# Shaping a minibinder against a Wolbachia lipase family protein

The starting design was a 72-residue minibinder with no reliably predicted position on its target, a lipase family protein from Wolbachia (possibly a single domain of it). All structures and effects described here came from computation rather than experiment.

Target sequence: MYKTRAELISEGYEIIPFGNSFEKDAGHVFIKGKEITIAYHGTRLSQSFNDGITDINVLFATSEFLPEGGRIHCGFYNSFMDSWPNLYGILKSHAEKQGSEIKDFKINLTGHSMGGAIAKIAALCLNKTEGAEDVHVATFGDPRVFDLTASEFYNDVLQEKNH

Starting design: QSSSISIQEYEDEDGNEFVVVTFGGEEVPPEPDPEELEDVDVDDDDIAYVEVGEYNGNPYIRVIHPRPSSNQ

Predicted starting complex, target first:
Amino acid sequence: MYKTRAELISEGYEIIPFGNSFEKDAGHVFIKGKEITIAYHGTRLSQSFNDGITDINVLFATSEFLPEGGRIHCGFYNSFMDSWPNLYGILKSHAEKQGSEIKDFKINLTGHSMGGAIAKIAALCLNKTEGAEDVHVATFGDPRVFDLTASEFYNDVLQEKNH
Amino acid sequence: QSSSISIQEYEDEDGNEFVVVTFGGEEVPPEPDPEELEDVDVDDDDIAYVEVGEYNGNPYIRVIHPRPSSNQ
């Protein structure tokens, strides 16, 4: 049985939507105690993703959380970056409010289709930039987001279930 | 020991598709009650819905992803 927002809040959940610079919903964060669950929305992708897939299909990502030579699909990377500052701000603010660091939480990430691709990027970024090691990723119907090098790196550092 | 994760796919009588992701203890709770999926607003197909429960004494959180209807 699923619960209303009000019922979840009465049980101690915080439910925080996050979006991109265009104020569209990219997903929701569900927080209770030391467990954070991040659900990315599925097939309604940002304009930034569409710009990426019409002009450039593959882009070398040089972000600090990727290994040397690893690459991320440019459309999914753009969509991830559209929402990441907002999501990160939510996670950081919550951890500081509890006197904790993001790495002190159990973090669940999930996403459908394109949201699943973005969830994988977010999981890797949290691991590499915040040292989060208790990260669980569940995605389904998701397209390929990493090249071979980045995928091997991702699989070495994160545990996930795919469908 | 890591938590269990399950992914389950559903289609209701009207053809609406759902994917249900469960993060829980060592056991996966049973499939969601189909009647409860009827209350999910499929018109807003990118909104994540949450079920919170307990199965065999273990709390779980279940995220319901409505899949958008394409080409109505």

Each round mutated the working design, the best one so far, and compared the variant with it.

## Round 1: V52T

V52T ranked higher and became the working design. The binder now had a defined placement, with Thr52, in its third strand, hydrogen-bonding to target Lys3 and Glu11 and resting against Tyr13. Its backbone also bonded to Lys3. Threonine keeps valine's strand-friendly branched shape but adds a hydroxyl, which probably helped fix the strand against this partly polar patch.

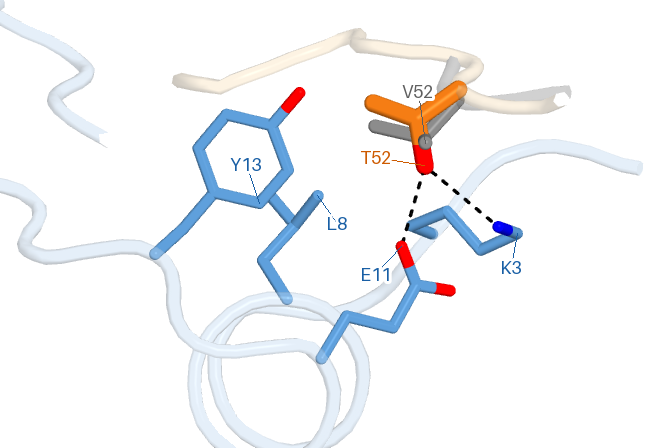
V52T beside target Lys3, Leu8, Glu11 and Tyr13, with the old side chain gray, the new one orange and target residues blue. Dashes in these pictures mark polar contacts in a single prediction; the discussion ignores those that don't recur across predictions.

## Round 2: Q1E and V63E

Q1E with V63E ranked far lower and was discarded. Binder Gln1 had made no lasting contact, whereas Val63, in the fourth strand, had lain against target Thr110. The variant could not be placed reliably. Burying a carboxylate against the target's sheet is the likelier cause, although the mutations were not separated.

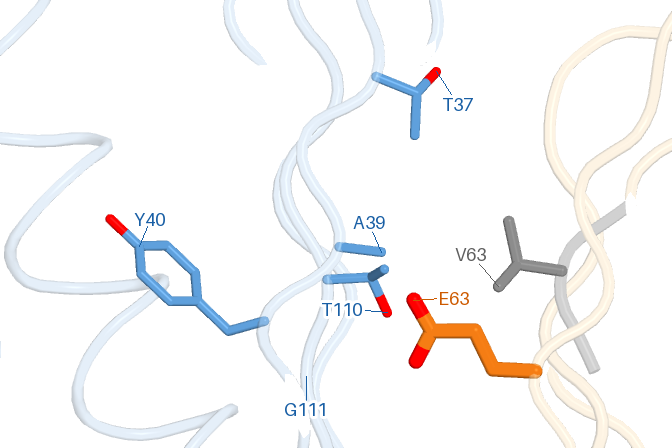
V63E near target Thr37, Ala39 and Thr110.

## Round 3: E51L and I61L

The predicted effect of E51L and I61L was negative, so neither was kept. Binder Glu51 had touched target Met1, and Ile61, in the fourth strand, had covered Tyr13 and Thr37. With both leucines, the binding position became uncertain. Leucine is as hydrophobic as isoleucine but branches differently, so shape may have mattered at position 61.

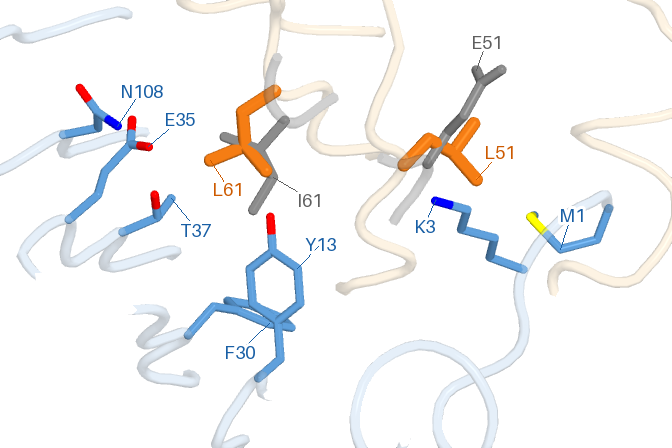
I61L and E51L with target Met1, Tyr13, Phe30 and Thr37.

## Round 4: V21L, E36F and L37K

V21L, E36F and L37K gave what was expected to be a much weaker binder, and the working design stood. Binder Val21, in the second strand, had met target Phe140. In the binder's helix, Glu36 had bonded through its backbone to target Tyr2, and Leu37 had leaned on the same residue. No dependable arrangement survived, and either region could have been responsible.

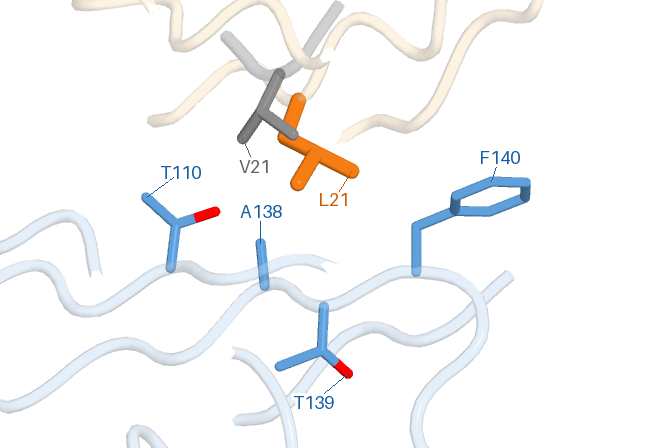
V21L near target Thr110, Ala138 and Phe140.

## Round 5: F23Q, E36Q and E51F

Together, F23Q, E36Q and E51F ranked much lower and were dropped. Binder Phe23, in the second strand, had spread over target Thr37, Asn108, Thr110, His136 and Ala138, while Glu36 and Glu51 had engaged target Tyr2 and Met1. The variant found no clear site. Trading a broad aromatic face for a flexible amide was plausibly the most costly of these changes.

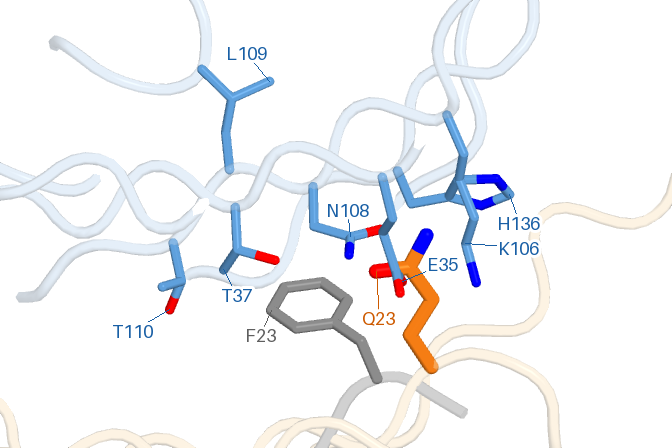
F23Q, overlaid on the earlier design's pose, with target Thr37, Asn108, Thr110 and His136.

## Round 6: I61R

I61R was expected to be a weaker binder and was not retained. The arginine stayed against target Tyr13, added a hydrogen bond to it and formed a salt bridge with Glu35, but gave up isoleucine's contact with Thr37. Binder Glu36 gained packing on target Tyr2, while Val50 and Thr52 lost hydrogen bonds to target Lys3. The new polar contacts apparently did not repay these losses.

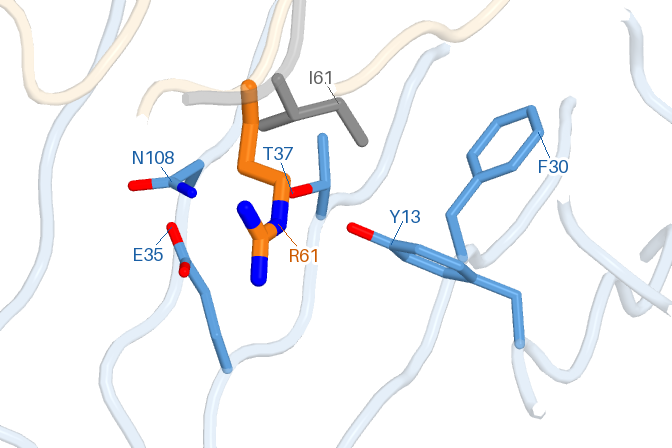
I61R among target Tyr13, Phe30, Glu35 and Thr37.

## Round 7: L37R and I61V

L37R and I61V had a strongly negative predicted effect and were set aside. Binder Leu37 had rested on target Tyr2, and Ile61 on Tyr13 and Thr37, but the variant had no trustworthy placement. One mutation put a charge at a hydrophobic contact and the other shortened a packing side chain. Either may have loosened the fit.

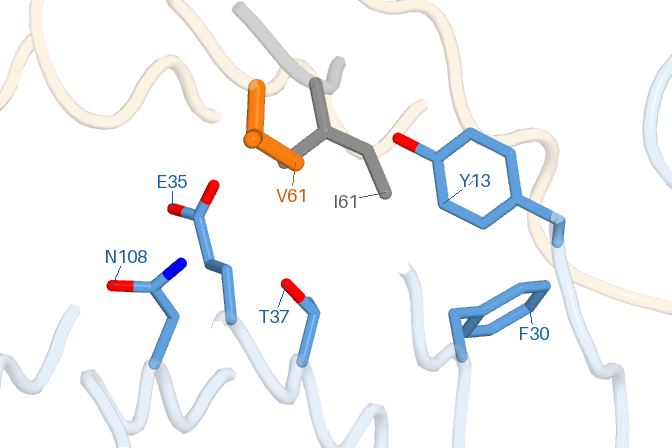
I61V near target Tyr13, Phe30 and Thr37.

## Round 8: V19L and V21A

With V19L and V21A, the variant ranked higher and replaced the working design. Both valines, neighbors on one face of the second strand, had touched target Phe140. Leu19 kept that contact and reached His112, while the smaller Ala21 still met Phe140. Binder His65 gained contact with target His112, although Arg67 lost its hydrogen bond there and Ile7 left target Ala138. Redistributing bulk along the strand may have seated it better.

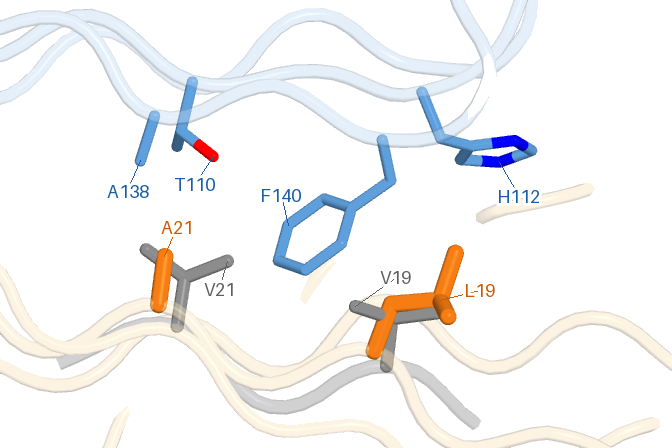
V21A and V19L with target Thr110, His112, Ala138 and Phe140.

## Round 9: S3K, V40L and A48L

S3K, V40L and A48L were expected to make a stronger binder, and all were carried forward. Each lay in a binder loop. Lys3 exchanged serine's hydrogen bond to target Lys106 for packing against His136. Leu40 maintained the contact with target Tyr2, and Leu48 settled against target His41, where alanine had only grazed Ala39 and His41. Fuller packing at the margins could explain the gain, but no single mutation could be credited.

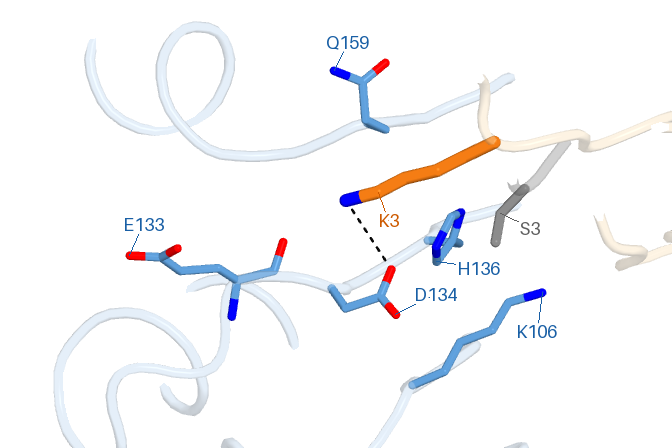
S3K near target Lys106, Asp134 and His136.

## Round 10: I7V, E9D and A21L

The combination of I7V, E9D and A21L ranked far lower and went no further. In the binder's first strand, Ile7 had spanned target Ala138, Phe140 and Lys161 through His163, and Glu9 had hydrogen-bonded to His163. Binder Ala21 had sat against target Phe140. The complex became ill-defined, perhaps because the shortened side chains lost their reach, or because leucine crowded position 21, as it may have in round 4.

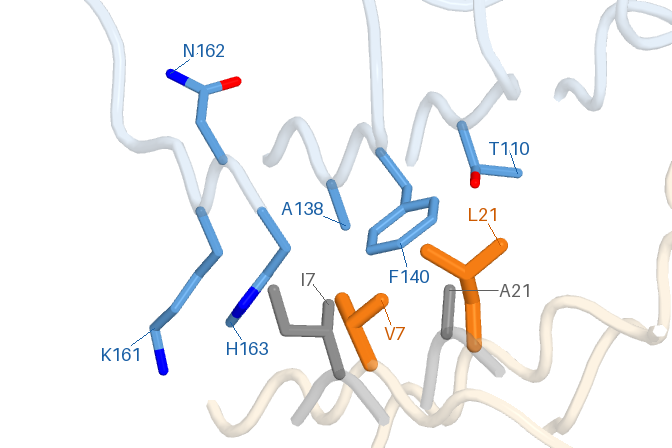
I7V and A21L with target Ala138, Phe140, Lys161 and His163.

## Round 11: F23Y, D46I and E51I

For F23Y, D46I and E51I, the predicted effect was strongly negative, leaving the working design unchanged. The binder shifted, and none of the new residues held a stable contact. Phe23's packing on the target sheet, Asp46's backbone bond to target His41 and Glu51's contact with target Met1 all disappeared, as did contacts made by binder Thr52 and Ile61. Tyrosine's hydroxyl may have been hard to accommodate, though the other mutations clouded that reading.

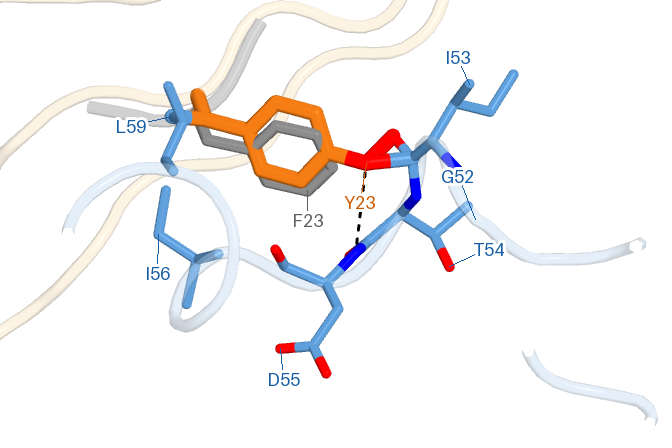
F23Y, with the earlier binder overlaid on the variant's pose, near target Ile53, Thr54, Asp55 and Ile56.

## Round 12: K3S, V28L and N71Q

K3S, V28L and N71Q ranked higher, giving a new working design. Binder Ser3 recovered its hydrogen bond to target Lys106 in place of lysine's contact with His136, and Ile5 gained packing on target Gln159. Binder loop positions 28 and 71 made no persistent contact before or after, so the contacts did not explain any part they played. The reversal suggested that lysine had not been essential to the gain in round 9.

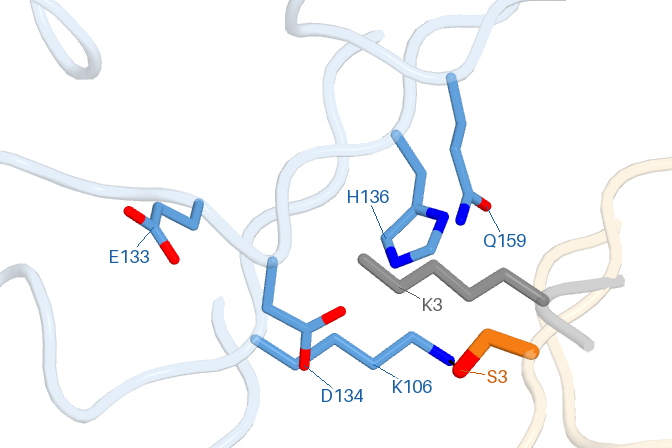
K3S near target Lys106, His136 and Gln159.

## Round 13: L48I, V50P and I61R

A much weaker binder was expected from L48I, V50P and I61R, and they were rejected. Binder Val50 had paired its backbone with target Lys3 and packed against Leu8 and Phe30. Proline, which lacks a backbone NH, lost the pairing and only brushed the target, while Thr52 lost its own backbone bond to Lys3. Binder Ile48 lost leucine's faint contacts, and Arg61 traded target Phe30 and Thr37 for a salt bridge with Glu35. Disruption of the third strand probably contributed.

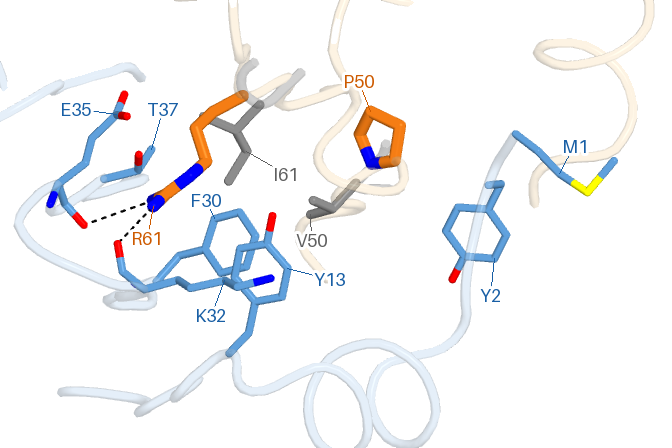
I61R and V50P with target Met1, Tyr2, Tyr13, Phe30 and Glu35.

## Round 14: I61R

On its own, I61R ranked lower, and isoleucine stayed. Arginine again touched target Tyr13 and paired with Glu35 while leaving Phe30 and Thr37. Binder Tyr49 lost target Tyr2, although Glu36, Leu48 and His65 gained contacts. As in round 6, compact hydrophobic packing seemed worth more than the salt bridge. The drop was smaller than in round 13, implicating L48I, V50P or both in that result.

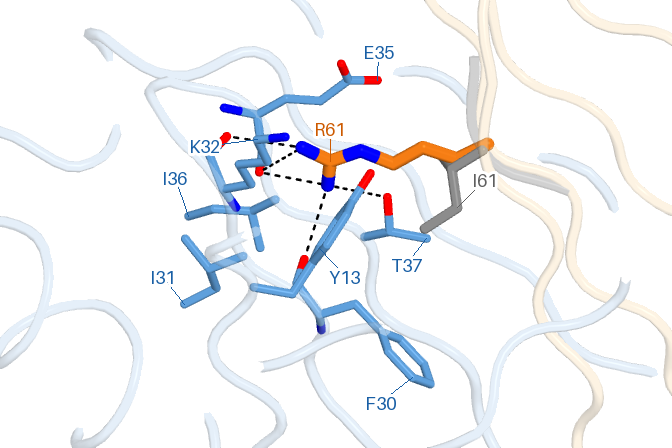
I61R among target Tyr13, Phe30, Lys32, Glu35 and Thr37.

## Round 15: I5A, L19Q and L40M

I5A, L19Q and L40M ranked much lower and were not adopted. Binder Ile5, in the first strand, had covered target His136 and Gln159 through Lys161, but alanine scarcely reached Lys161. Gln19 kept leucine's partners and added a hydrogen bond to target His112, and Met40 still met target Tyr2. Binder Glu9 lost its contact with target Phe140 and its hydrogen bond to His163. A loosened first strand offered the simplest explanation, though making position 19 polar may also have hurt.

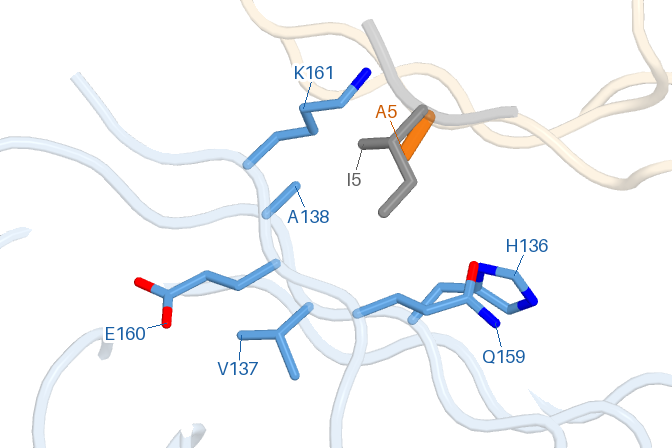
I5A near target His136, Gln159, Glu160 and Lys161.

## Round 16: Q8E, E9R and H65F

The predicted effect of Q8E, E9R and H65F was roughly neutral, so the working design remained. Binder position 8 only skimmed target Phe140 in either form. Arg9 stayed against target His163 but lost the hydrogen bond and the Phe140 contact. In the fourth strand, Phe65 gave up histidine's hydrogen bond to target Thr110, kept its packing on Thr110 through His112 and reached Phe140. Added aromatic contact may have offset the lost bonds.

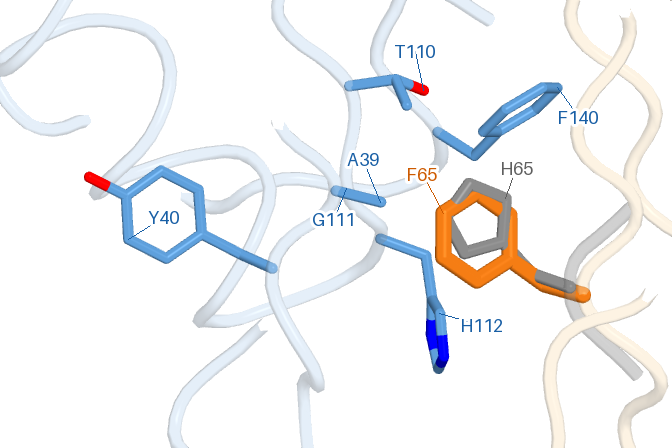
H65F with target Thr110, Gly111, His112 and Phe140.

## Round 17: L19K, L48A and V50D

L19K, L48A and V50D were expected to bind far more weakly and were abandoned. Binder Leu19 had lain on target His112 and Phe140, and Val50 on Leu8 and Phe30, whereas Leu48 had only lightly touched His28 and Ala39. No convincing placement remained. Charges facing these largely nonpolar patches were the likely problem, and aspartate is also a poor strand former.

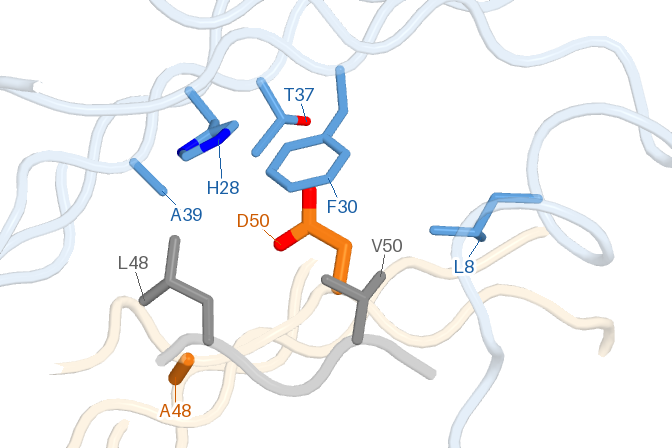
V50D and L48A, overlaid on the earlier design's pose, with target Leu8, His28, Phe30 and Ala39.

## Round 18: E36M and I61A

The pair E36M and I61A ranked far lower and was left behind. Binder Glu36 had touched target Met1, and Ile61 had bridged Tyr13, Phe30 and Thr37. The variant's position could not be predicted with confidence. Alanine probably left that patch underfilled, although a contribution from methionine could not be excluded.

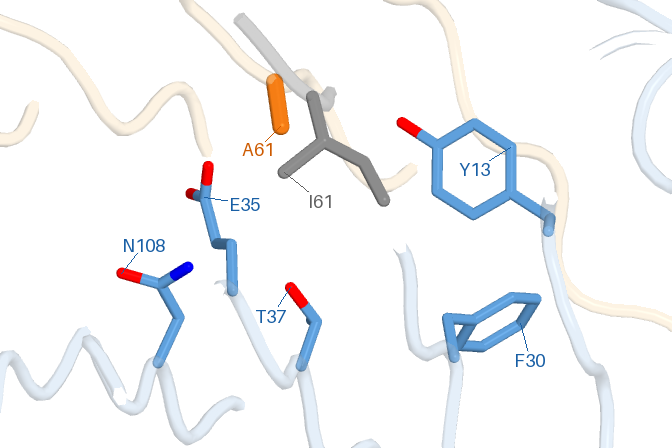
I61A near target Tyr13, Phe30 and Thr37.

## Round 19: I7K

I7K ranked about level with the working design and did not replace it. Lysine kept contact with target Ala138 and Phe140, presumably through its hydrocarbon stem, and hydrogen-bonded to the backbone of Thr139. It left target Lys161 through His163, and binder Ile5 lost Gln159 through Lys161. Binder Asp46 and Pro68 gained backbone bonds to target His41 and Arg44, and His65 reached Phe140. Gains and losses appeared to cancel.

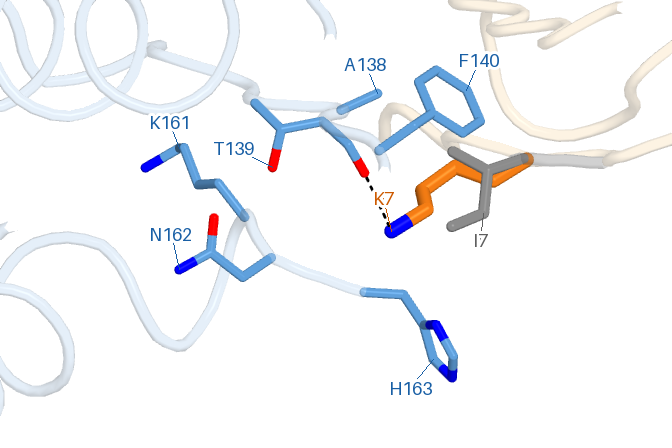
I7K with target Ala138, Thr139, Phe140 and His163.

## The final design

The best design was that of round 12, carrying V19L, V21A, V28L, V40L, A48L, V52T and N71Q. It ranked far higher than the start, and its interface was predicted with confidence.

Final design: QSSSISIQEYEDEDGNEFLVATFGGEELPPEPDPEELEDLDVDDDDILYVETGEYNGNPYIRVIHPRPSSQQ

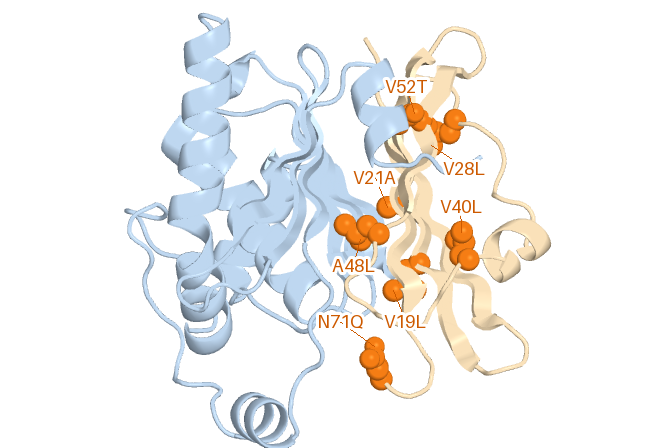
The whole final complex, with the target pale blue, the binder pale orange and side chains that differ from the start as orange spheres.

## What this target wants from a binder

The predictions favored a binder that laid mostly hydrophobic strands across the target's sheet and secured one edge with hydrogen bonds. At that edge, binder Val50 paired with the backbone of target Lys3 and covered Leu8 and Phe30, while Thr52 bonded to Lys3 and Glu11. Threonine at 52 was the only improvement traced to a single mutation.

In the middle, the favored binder residues were Ile61 against target Tyr13, Phe30 and Thr37, Val63 against Thr110, and Phe23 across Asn108, Thr110, His136 and Ala138. Around target His112 and Phe140, the predictions preferred leucine at binder position 19 paired with a small residue at 21. Binder Ile5 and Ile7 covered the target's C-terminal strand, and Leu40 and Tyr49 rested on target Tyr2. Lysine was tolerated at binder position 7, as was phenylalanine at 65 in combination with Q8E and E9R.

The clearest thing to avoid was arginine at binder position 61, despite its salt bridge. Variants with proline at 50, charges at 19, 50 or 63, leucine at 21, alanine at 5, or any tested replacement for Phe23 or Ile61 also ranked lower, though most of this evidence came from combined mutations. Overall, the predictions favored snug packing and intact backbone pairing over extra polar contacts made at their expense.